The target is the DUF3006 domain-containing protein from Oceanobacillus iheyensis.

Target sequence: MKGIIDRFEKDFAVILVEEQQKEYVLQKSNLPTGCTINSVVQIDERNGQLHVTLDYQQKKQLQDKATALRKALLNKKNPSKLKRKK

Starting binder sequence: SNPFAVIKIKFIIKKLQQGKPFKKTKKHLVKILDENGTEFAKLAEKADTAEELIAVAEQAKEFFAQ

Here is the predicted structure of the unmutated complex.
């Protein structure tokens, strides 16, 4: 199930799961490295334990959007031909 | 648009509609609005009822959905 990191409170993270309309409170030590506010995570139950992983699909979508915006801005200002030759 | 802020504010509105503790829920909304650098945080701080806070939350949600 998919969640977003809403906030950190001391040693805990609060994760919102929209499809369940529920908040999960987990220790930060149980989160994958690189989790920040607004990180998208997958929460999977395995062997009675919750596993939290970063959702790379959301990260890719944000990176693709930023890349497209950057391309549009560069094309608007003409190809960057401001190279100086010595 | 800020889809993360929209989702978080939807949870706040639901909590207010369910009669969750007002002061705790207000503090949470103010933090969300402040983290996103908007003047809505100041409006939320002035709200004294769930209805007033929902009105601020709905306006902020619409702002972030653009």
């Amino acid at each position: 199930m998919k969640g977003i990191i809403d906030r950190f409170e001391k040693d805990f993270a609060v994760i919102l799961v929209e499809e369940q309309q529920k908040e999960y409170v987990l220790q930060k030590s149980n989160l994958p490295t690189g989790c920040t506010i607004n990180s998208v995570v997958q929460i999977d139950e395995r062997n009675g334990q919750l596993h939290v992983t970063l959702d790379y699909q959301q990260k890719k979508q944000l990176q693709d959007k930023a890349t497209a915006l950057r391309k549009a801005l560069l094309n608007k200002k003409n190809p960057s031909k401001l190279k100086r030759k010595k | 648009s800020n889809p993360f802020a929209v989702i978080k504010i939807k949870f706040i509105i639901k909590k207010l509609q369910q009669g969750k503790p007002f002061k705790k829920t207000k503090k949470h909304l103010v933090k969300i609005l402040d983290e996103n650098g908007t003047e809505f945080a100041k409006l939320a701080e002035k709200a004294d009822t769930a209805e007033e806070l929902i009105a601020v939350a709905e306006q902020a949600k619409e702002f972030f959905a653009q």

All structures and binding effects described here are computed predictions, not experimental measurements.

## Step 1: Phe4Asn

The binder mutation Phe4Asn is predicted to diminish binding. Phe4, in the binder's first helix, rests against the target's Ile4, Asn38 and Val40, a partly hydrophobic patch of strand residues. With asparagine, the complex cannot be modelled reliably, so the new contacts are unknown. A small polar amide is probably a poor cover for isoleucine and valine. The starting design remains the running best.

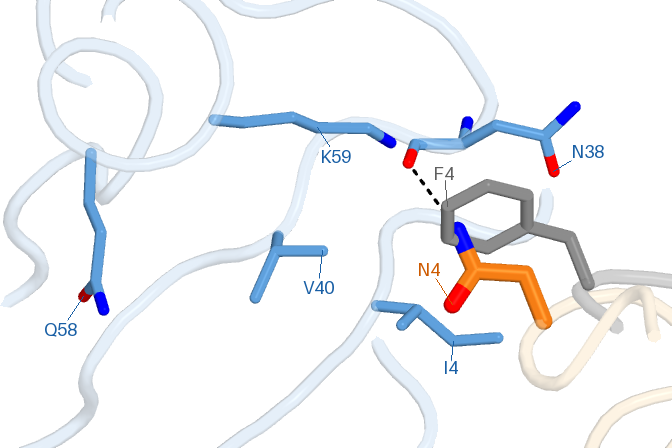
Phe4Asn near target Ile4, Asn38 and Val40, with the old side chain gray, the new one orange and target residues blue. Dashes in these pictures mark polar contacts in a single prediction; the text goes by what most predictions agree on, which may be fewer bonds.

## Step 2: Ile7His

Ile7His is predicted to diminish binding sharply and is dropped. The binder's Ile7, one helical turn along, lies against target Ile4 and Glu18. The histidine variant has no trustworthy pose, but its flat, polar ring plausibly fits the target's isoleucine less well than a branched hydrocarbon does.

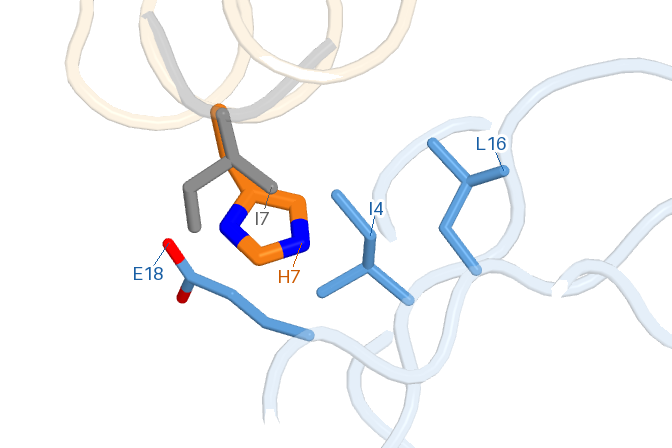
Ile7His laid onto the earlier pose, with target Ile4, Leu16 and Glu18.

## Step 3: Lys15Tyr

With Lys15Tyr, predicted binding is about the same. The binder's Lys15 forms a salt bridge with target Glu23 but also sits near the positive charge of target Arg7. Tyrosine gives up both the attraction and the repulsion, and hydrogen-bonds to Glu23 instead. These effects may roughly cancel. Lys15 stays.

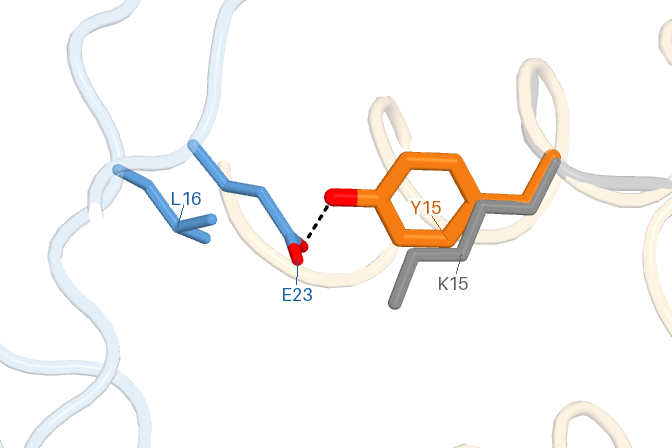
Lys15Tyr beside target Leu16 and Glu23, with the old binder laid onto the new pose.

## Step 4: Phe11Ile and Ile32Ala

Together, Phe11Ile and Ile32Ala are predicted to diminish binding. The binder's Phe11, in the first helix, spreads its ring across target Leu16, Glu18, Gln21 and Lys22, while Ile32, in the second helix, only grazes target Asp6. The variant's placement is uncertain. Losing the broad ring is the likelier cause, though the paired mutations cannot be separated. Neither is kept.

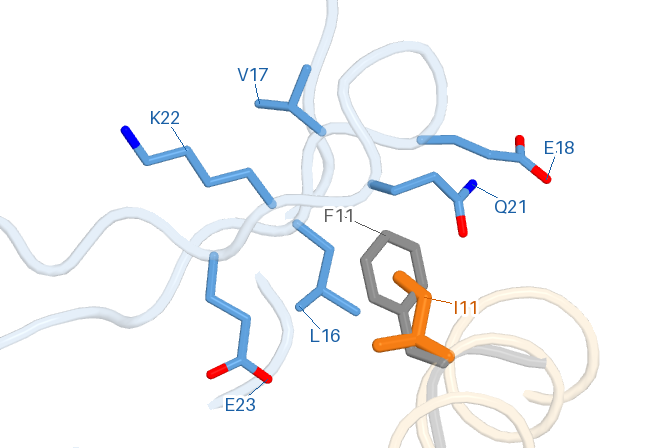
Phe11Ile laid onto the earlier pose, with target Leu16, Glu18, Gln21 and Lys22.

## Step 5: Phe4Arg

Phe4Arg is predicted to diminish binding greatly, and it too is discarded. No dependable pose emerges once arginine replaces the ring against target Ile4, Asn38 and Val40. Arginine is large, so small size cannot be the whole explanation for the asparagine result. More likely, this patch prefers a nonpolar partner, and none of these target residues offers an opposite charge.

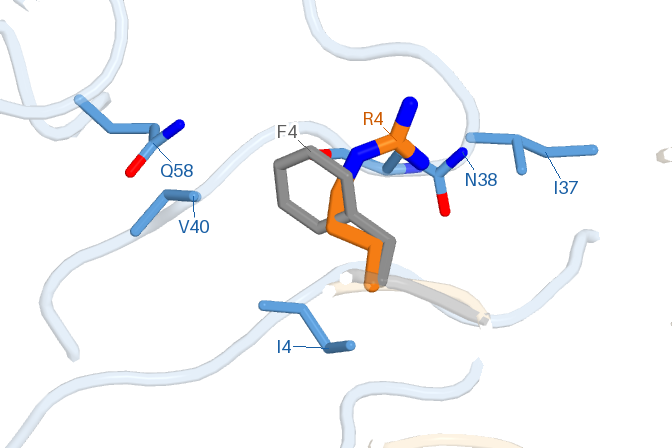
Phe4Arg laid onto the earlier pose, with target Ile4, Asn38 and Val40.

## Step 6: Phe11Tyr

The mutation Phe11Tyr is predicted to diminish binding severely. Tyrosine adds only a hydroxyl to the binder ring that covers target Leu16, Glu18, Gln21 and Lys22, yet the complex no longer has a well-defined arrangement. The hydroxyl may be hard to accommodate there, although no modelled contact confirms this. Phe11 is retained.

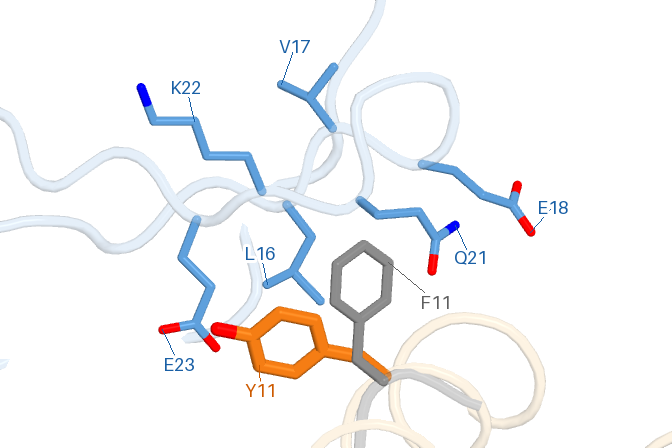
Phe11Tyr laid onto the earlier pose, with target Leu16, Glu18, Gln21 and Lys22.

## Step 7: Lys10Tyr and Lys14Met

Combining Lys10Tyr and Lys14Met leaves predicted binding essentially unchanged. In the binder's first helix, Lys10 brushes target Glu18 and Lys14 hydrogen-bonds to target Gln21. Afterwards, Tyr10 leans on Glu18 and supplies the hydrogen bond to Gln21, while Met14 lies against Gln21. The binder's Ile7 loses its contact with Glu18. This looks like an even trade, and the running best keeps both lysines.

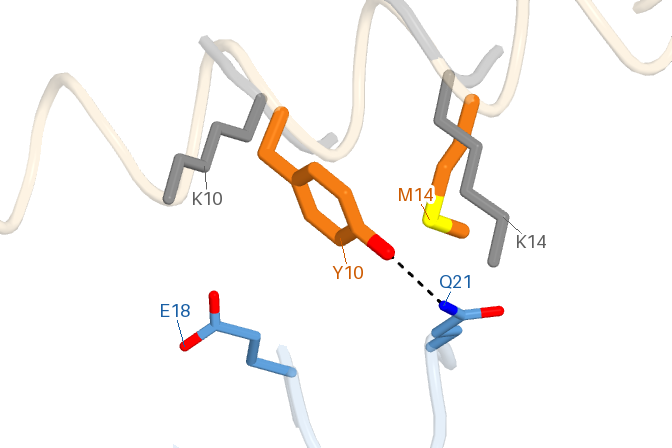
Lys10Tyr and Lys14Met with target Glu18 and Gln21.

## Step 8: Lys15Ile

Lys15Ile makes no appreciable difference to predicted binding and is not adopted. Isoleucine only just reaches target Glu23, so the salt bridge disappears along with the repulsion from target Arg7. The binder's Phe4 also loses touch with target Val40, and its Lys8 with target Ile4. Taken with step 3, this suggests that the charge at position 15 brings little net benefit.

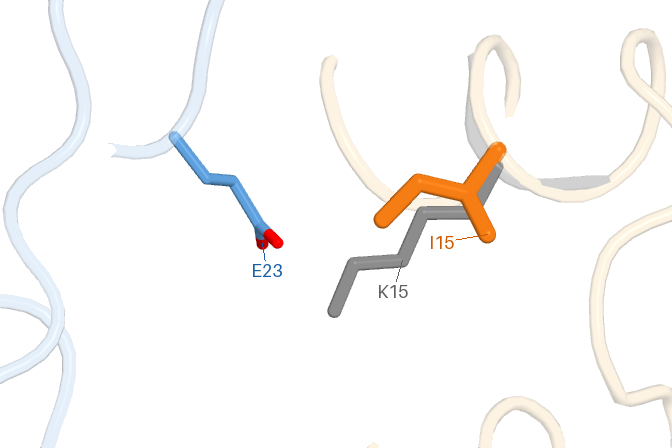
Lys15Ile beside target Glu23, with the old binder laid onto the new pose.

## Step 9: His28Asp

For His28Asp, the prediction is greatly diminished binding. His28, in the binder's second helix, hydrogen-bonds to target Asp6 and Arg7 and rests against Arg7. The aspartate variant cannot be placed with confidence. Although aspartate could attract Arg7, it would probably repel Asp6, and it has no ring to lay against the arginine. His28 stays.

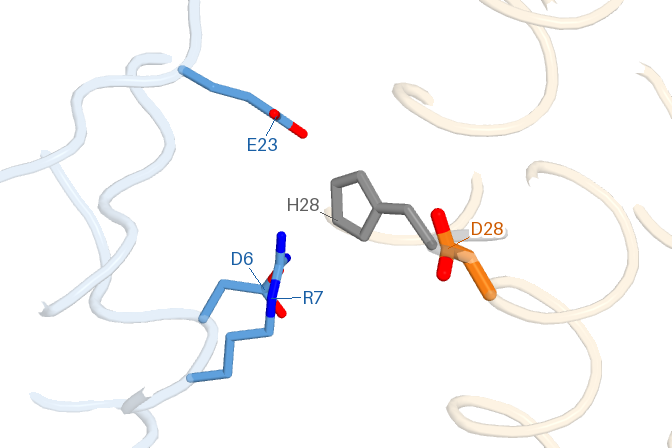
His28Asp with target Asp6, Arg7 and Glu23.

## Step 10: His28Lys

His28Lys is predicted to diminish binding steeply as well, and is set aside. Again there is no reliable pose. Lysine could suit target Asp6, but it would bring a positive charge close to target Arg7. Since both charges fare badly, this site may favor histidine's compact, usually neutral ring, which can both donate and accept hydrogen bonds.

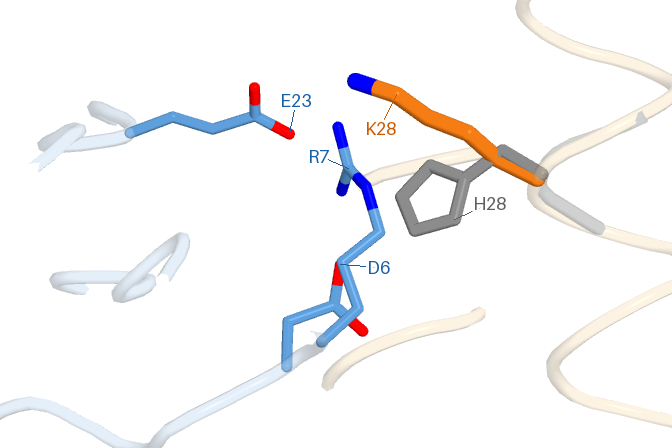
His28Lys laid onto the earlier pose, with target Asp6, Arg7 and Glu23.

## Step 11: Lys8Ala and Lys14Phe

The pair Lys8Ala and Lys14Phe is predicted to diminish binding by a wide margin. The binder's Lys8 runs along target Ile4, Asp6 and Leu16, forms a salt bridge with Asp6 and hydrogen-bonds to target Asn38. Lys14 offers only its hydrogen bond to target Gln21. The variant's pose is unresolved, but alanine has neither the reach nor the charge of Lys8, making it the stronger suspect without isolating it. Neither mutation carries forward.

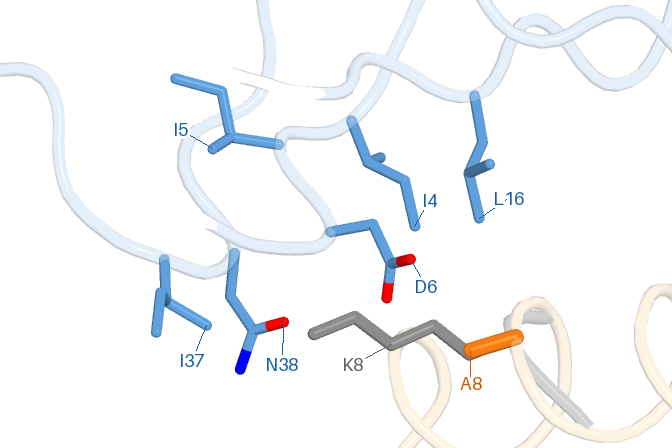
Lys8Ala laid onto the earlier pose, with target Ile4, Asp6, Leu16 and Asn38.

## Step 12: Lys14Tyr

Predicted binding holds steady with Lys14Tyr. The binder exchanges its hydrogen bond to target Gln21 for packing against the same residue. Position 14 therefore seems to tolerate an aromatic ring, which points further toward Lys8Ala as the problem in step 11. The starting design is still the running best.

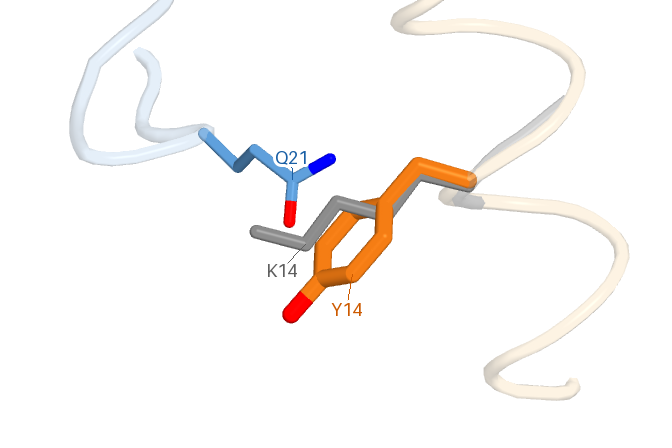
Lys14Tyr beside target Gln21, with the old binder laid onto the new pose.

## Step 13: Phe63Tyr

Phe63Tyr is predicted to boost binding, and this variant becomes the running best. Position 63 lies in the binder's fourth helix, where neither ring makes a consistent contact with the target. The contacts do not explain the gain. An indirect effect on the binder's own structure is possible.

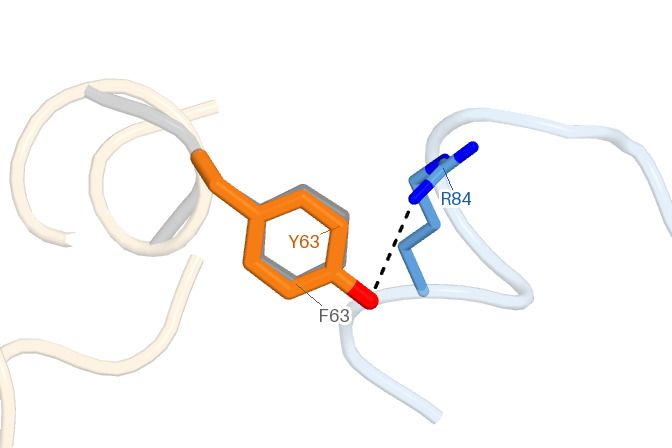
Phe63Tyr and target Arg84, with the old binder laid onto the new pose.

## Step 14: Lys8Arg and Phe40Tyr

Added together, Lys8Arg and Phe40Tyr are predicted to boost binding, and both join the running best. The binder's Arg8 keeps the salt bridge to target Asp6 and the packing against Asp6 and Leu16. It gains a hydrogen bond to the Asp6 backbone, while lysine's contacts with target Ile4 and Asn38 are lost. The binder's Pro3 also comes to rest on Ala66, in a target helix.

Position 40, in the binder's third helix, has no lasting target contact before or after. Arginine's broad, hydrogen-bonding tip is an appealing explanation, but neither mutation is tested alone, so the credit belongs to the pair.

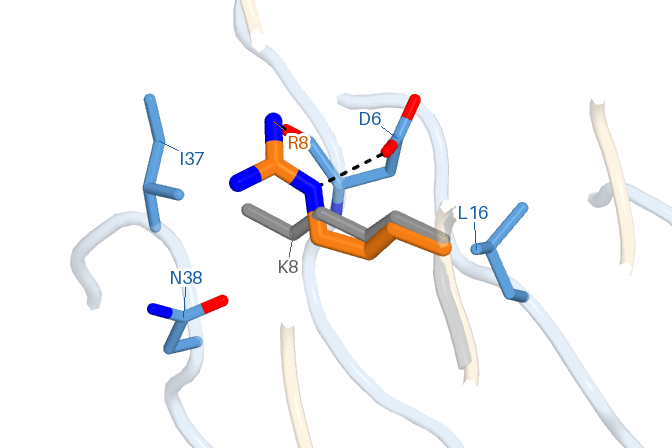
Lys8Arg with target Asp6, Leu16 and Asn38, with the old binder laid onto the new pose.

## Step 15: Phe11Met and Glu35Phe

Phe11Met with Glu35Phe is predicted to diminish binding substantially, so the running best stands. The binder's Met11 still meets target Leu16, Glu18 and Gln21, but no longer Lys22. In the second helix, Glu35 skims target Ile37, whereas Phe35 has no stable target contact.

The binder also shifts. Its Ile7 reaches target Leu16 and its Arg8 hydrogen-bonds to target Asn38, but Pro3 leaves target Leu62 and Ala66, and Phe4 leaves target Lys59. Flexible methionine may seat the helix less well than a rigid ring, though Glu35Phe could also contribute.

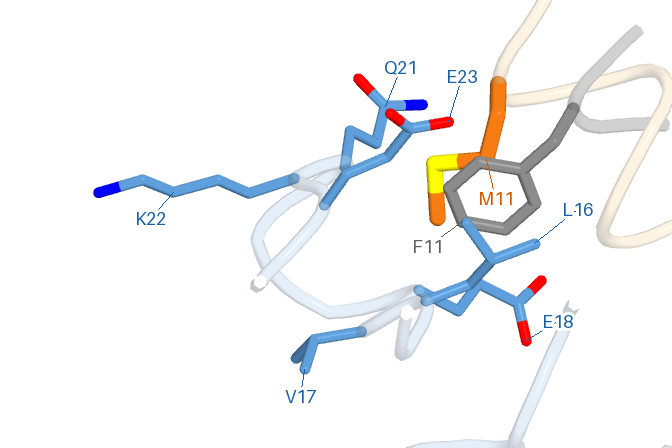
Phe11Met with target Leu16, Glu18, Gln21 and Lys22.

## Step 16: Phe4Ile

Phe4Ile is predicted to boost binding and is carried into the running best. Going into this step, the binder's Phe4 touches target Ile4, Asn38, Lys59, Leu62 and Gln63. The smaller isoleucine keeps only target Ile4 and Asn38. Elsewhere, the binder's Arg8 gains a hydrogen bond to Asn38 and its Phe11 reaches target Glu23, while Pro3 loses target Ala66 and His28 loses its hydrogen bond to target Arg7.

A residue that touches less can thus be favored. Unlike asparagine and arginine, isoleucine keeps the position nonpolar, and its compact shape may let the helix settle more comfortably.

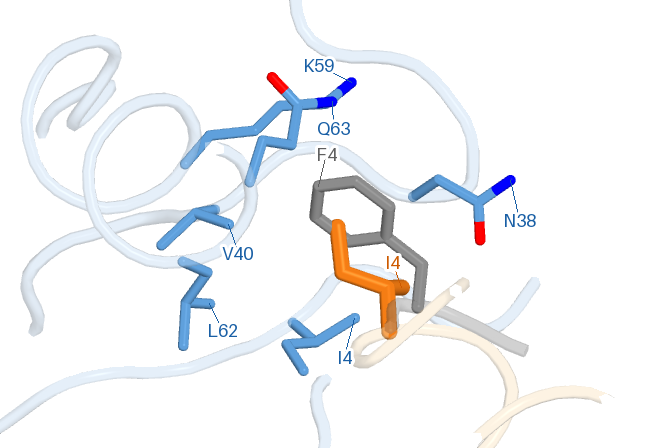
Phe4Ile with target Ile4, Asn38, Lys59, Leu62 and Gln63.

## Step 17: Phe11Tyr

Applied to the current running best, Phe11Tyr is again predicted to diminish binding severely. This time the contacts can be examined. The binder's Tyr11 keeps target Leu16, Gln21, Lys22 and Glu23, loses Glu18, and hydrogen-bonds to the backbone of target Val17 and Lys22. Those bonds may not repay the cost of taking the hydroxyl out of water and repositioning the ring. Phe11 stays.

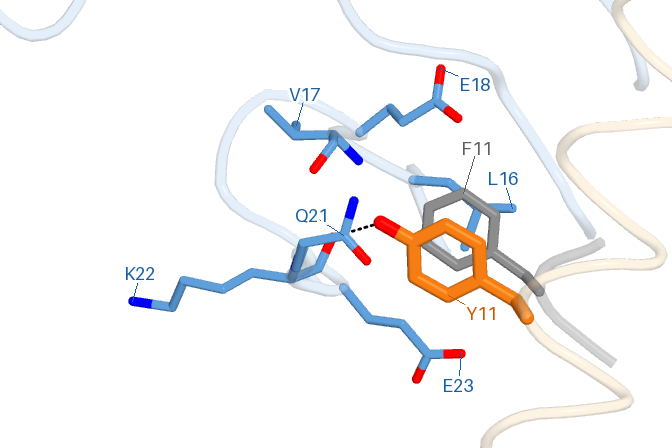
Phe11Tyr with target Leu16, Val17, Glu18, Gln21, Lys22 and Glu23.

## Step 18: Arg8Met

Arg8Met is predicted to diminish binding markedly and is not kept. The binder's Met8 still lies against target Asp6, but the salt bridge, the hydrogen bonds to the Asp6 backbone and target Asn38, and the contact with target Leu16 all disappear. A long nonpolar chain is apparently not enough here without a charged, hydrogen-bonding tip.

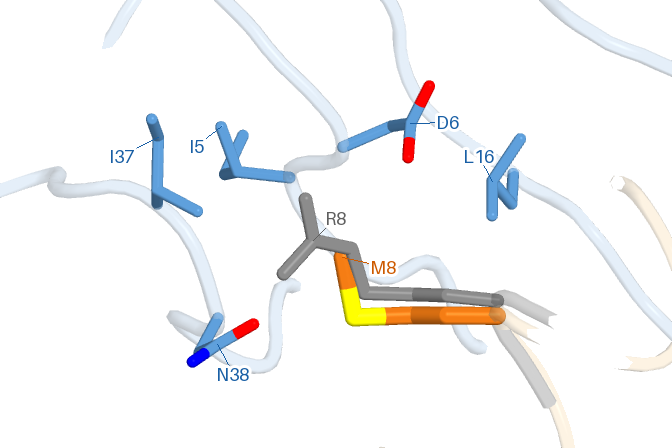
Arg8Met with target Asp6, Leu16 and Asn38.

## The resulting design

The best design overall comes from step 16 and carries Phe4Ile, Lys8Arg, Phe40Tyr and Phe63Tyr. Its interface is modelled with confidence, and it is predicted to bind far better than the starting design.

Final binder sequence: SNPIAVIRIKFIIKKLQQGKPFKKTKKHLVKILDENGTEYAKLAEKADTAEELIAVAEQAKEYFAQ

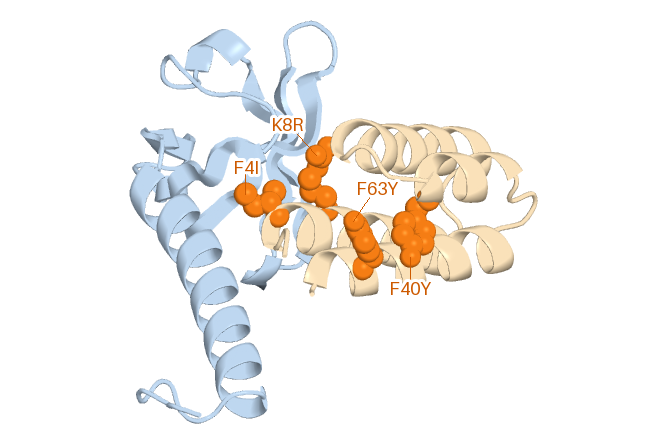
The final complex, with the target pale blue, the binder pale orange and side chains that differ from the start as orange spheres.

## What this target wants from a binder

The predictions favor a helix laid across the target's strands, with binder positions 4, 7, 8 and 11 carrying the interface and position 28 supporting it from a second helix. Positions 4 and 7 favor nonpolar side chains against target Ile4, with isoleucine the best tried at each. Position 8 favors a long, positive side chain that pairs with target Asp6 and reaches Asn38, as arginine does. Position 11 favors phenylalanine over target Leu16 and its neighbors, and position 28 favors histidine beside target Asp6 and Arg7.

Binder positions 10, 14 and 15 appear more forgiving, even though Lys10 and Lys15 end up in salt bridges with target Glu18 and Glu23. The tyrosines at 40 and 63 belong to the favored design, but have no interface role that explains it.

The predictions argue against polar or charged replacements at binder positions 4 and 7, removing the charge at 8, adding a hydroxyl at 11, and placing aspartate or lysine at 28. Nonaromatic residues at 11 also look risky, although they are tested only alongside other mutations.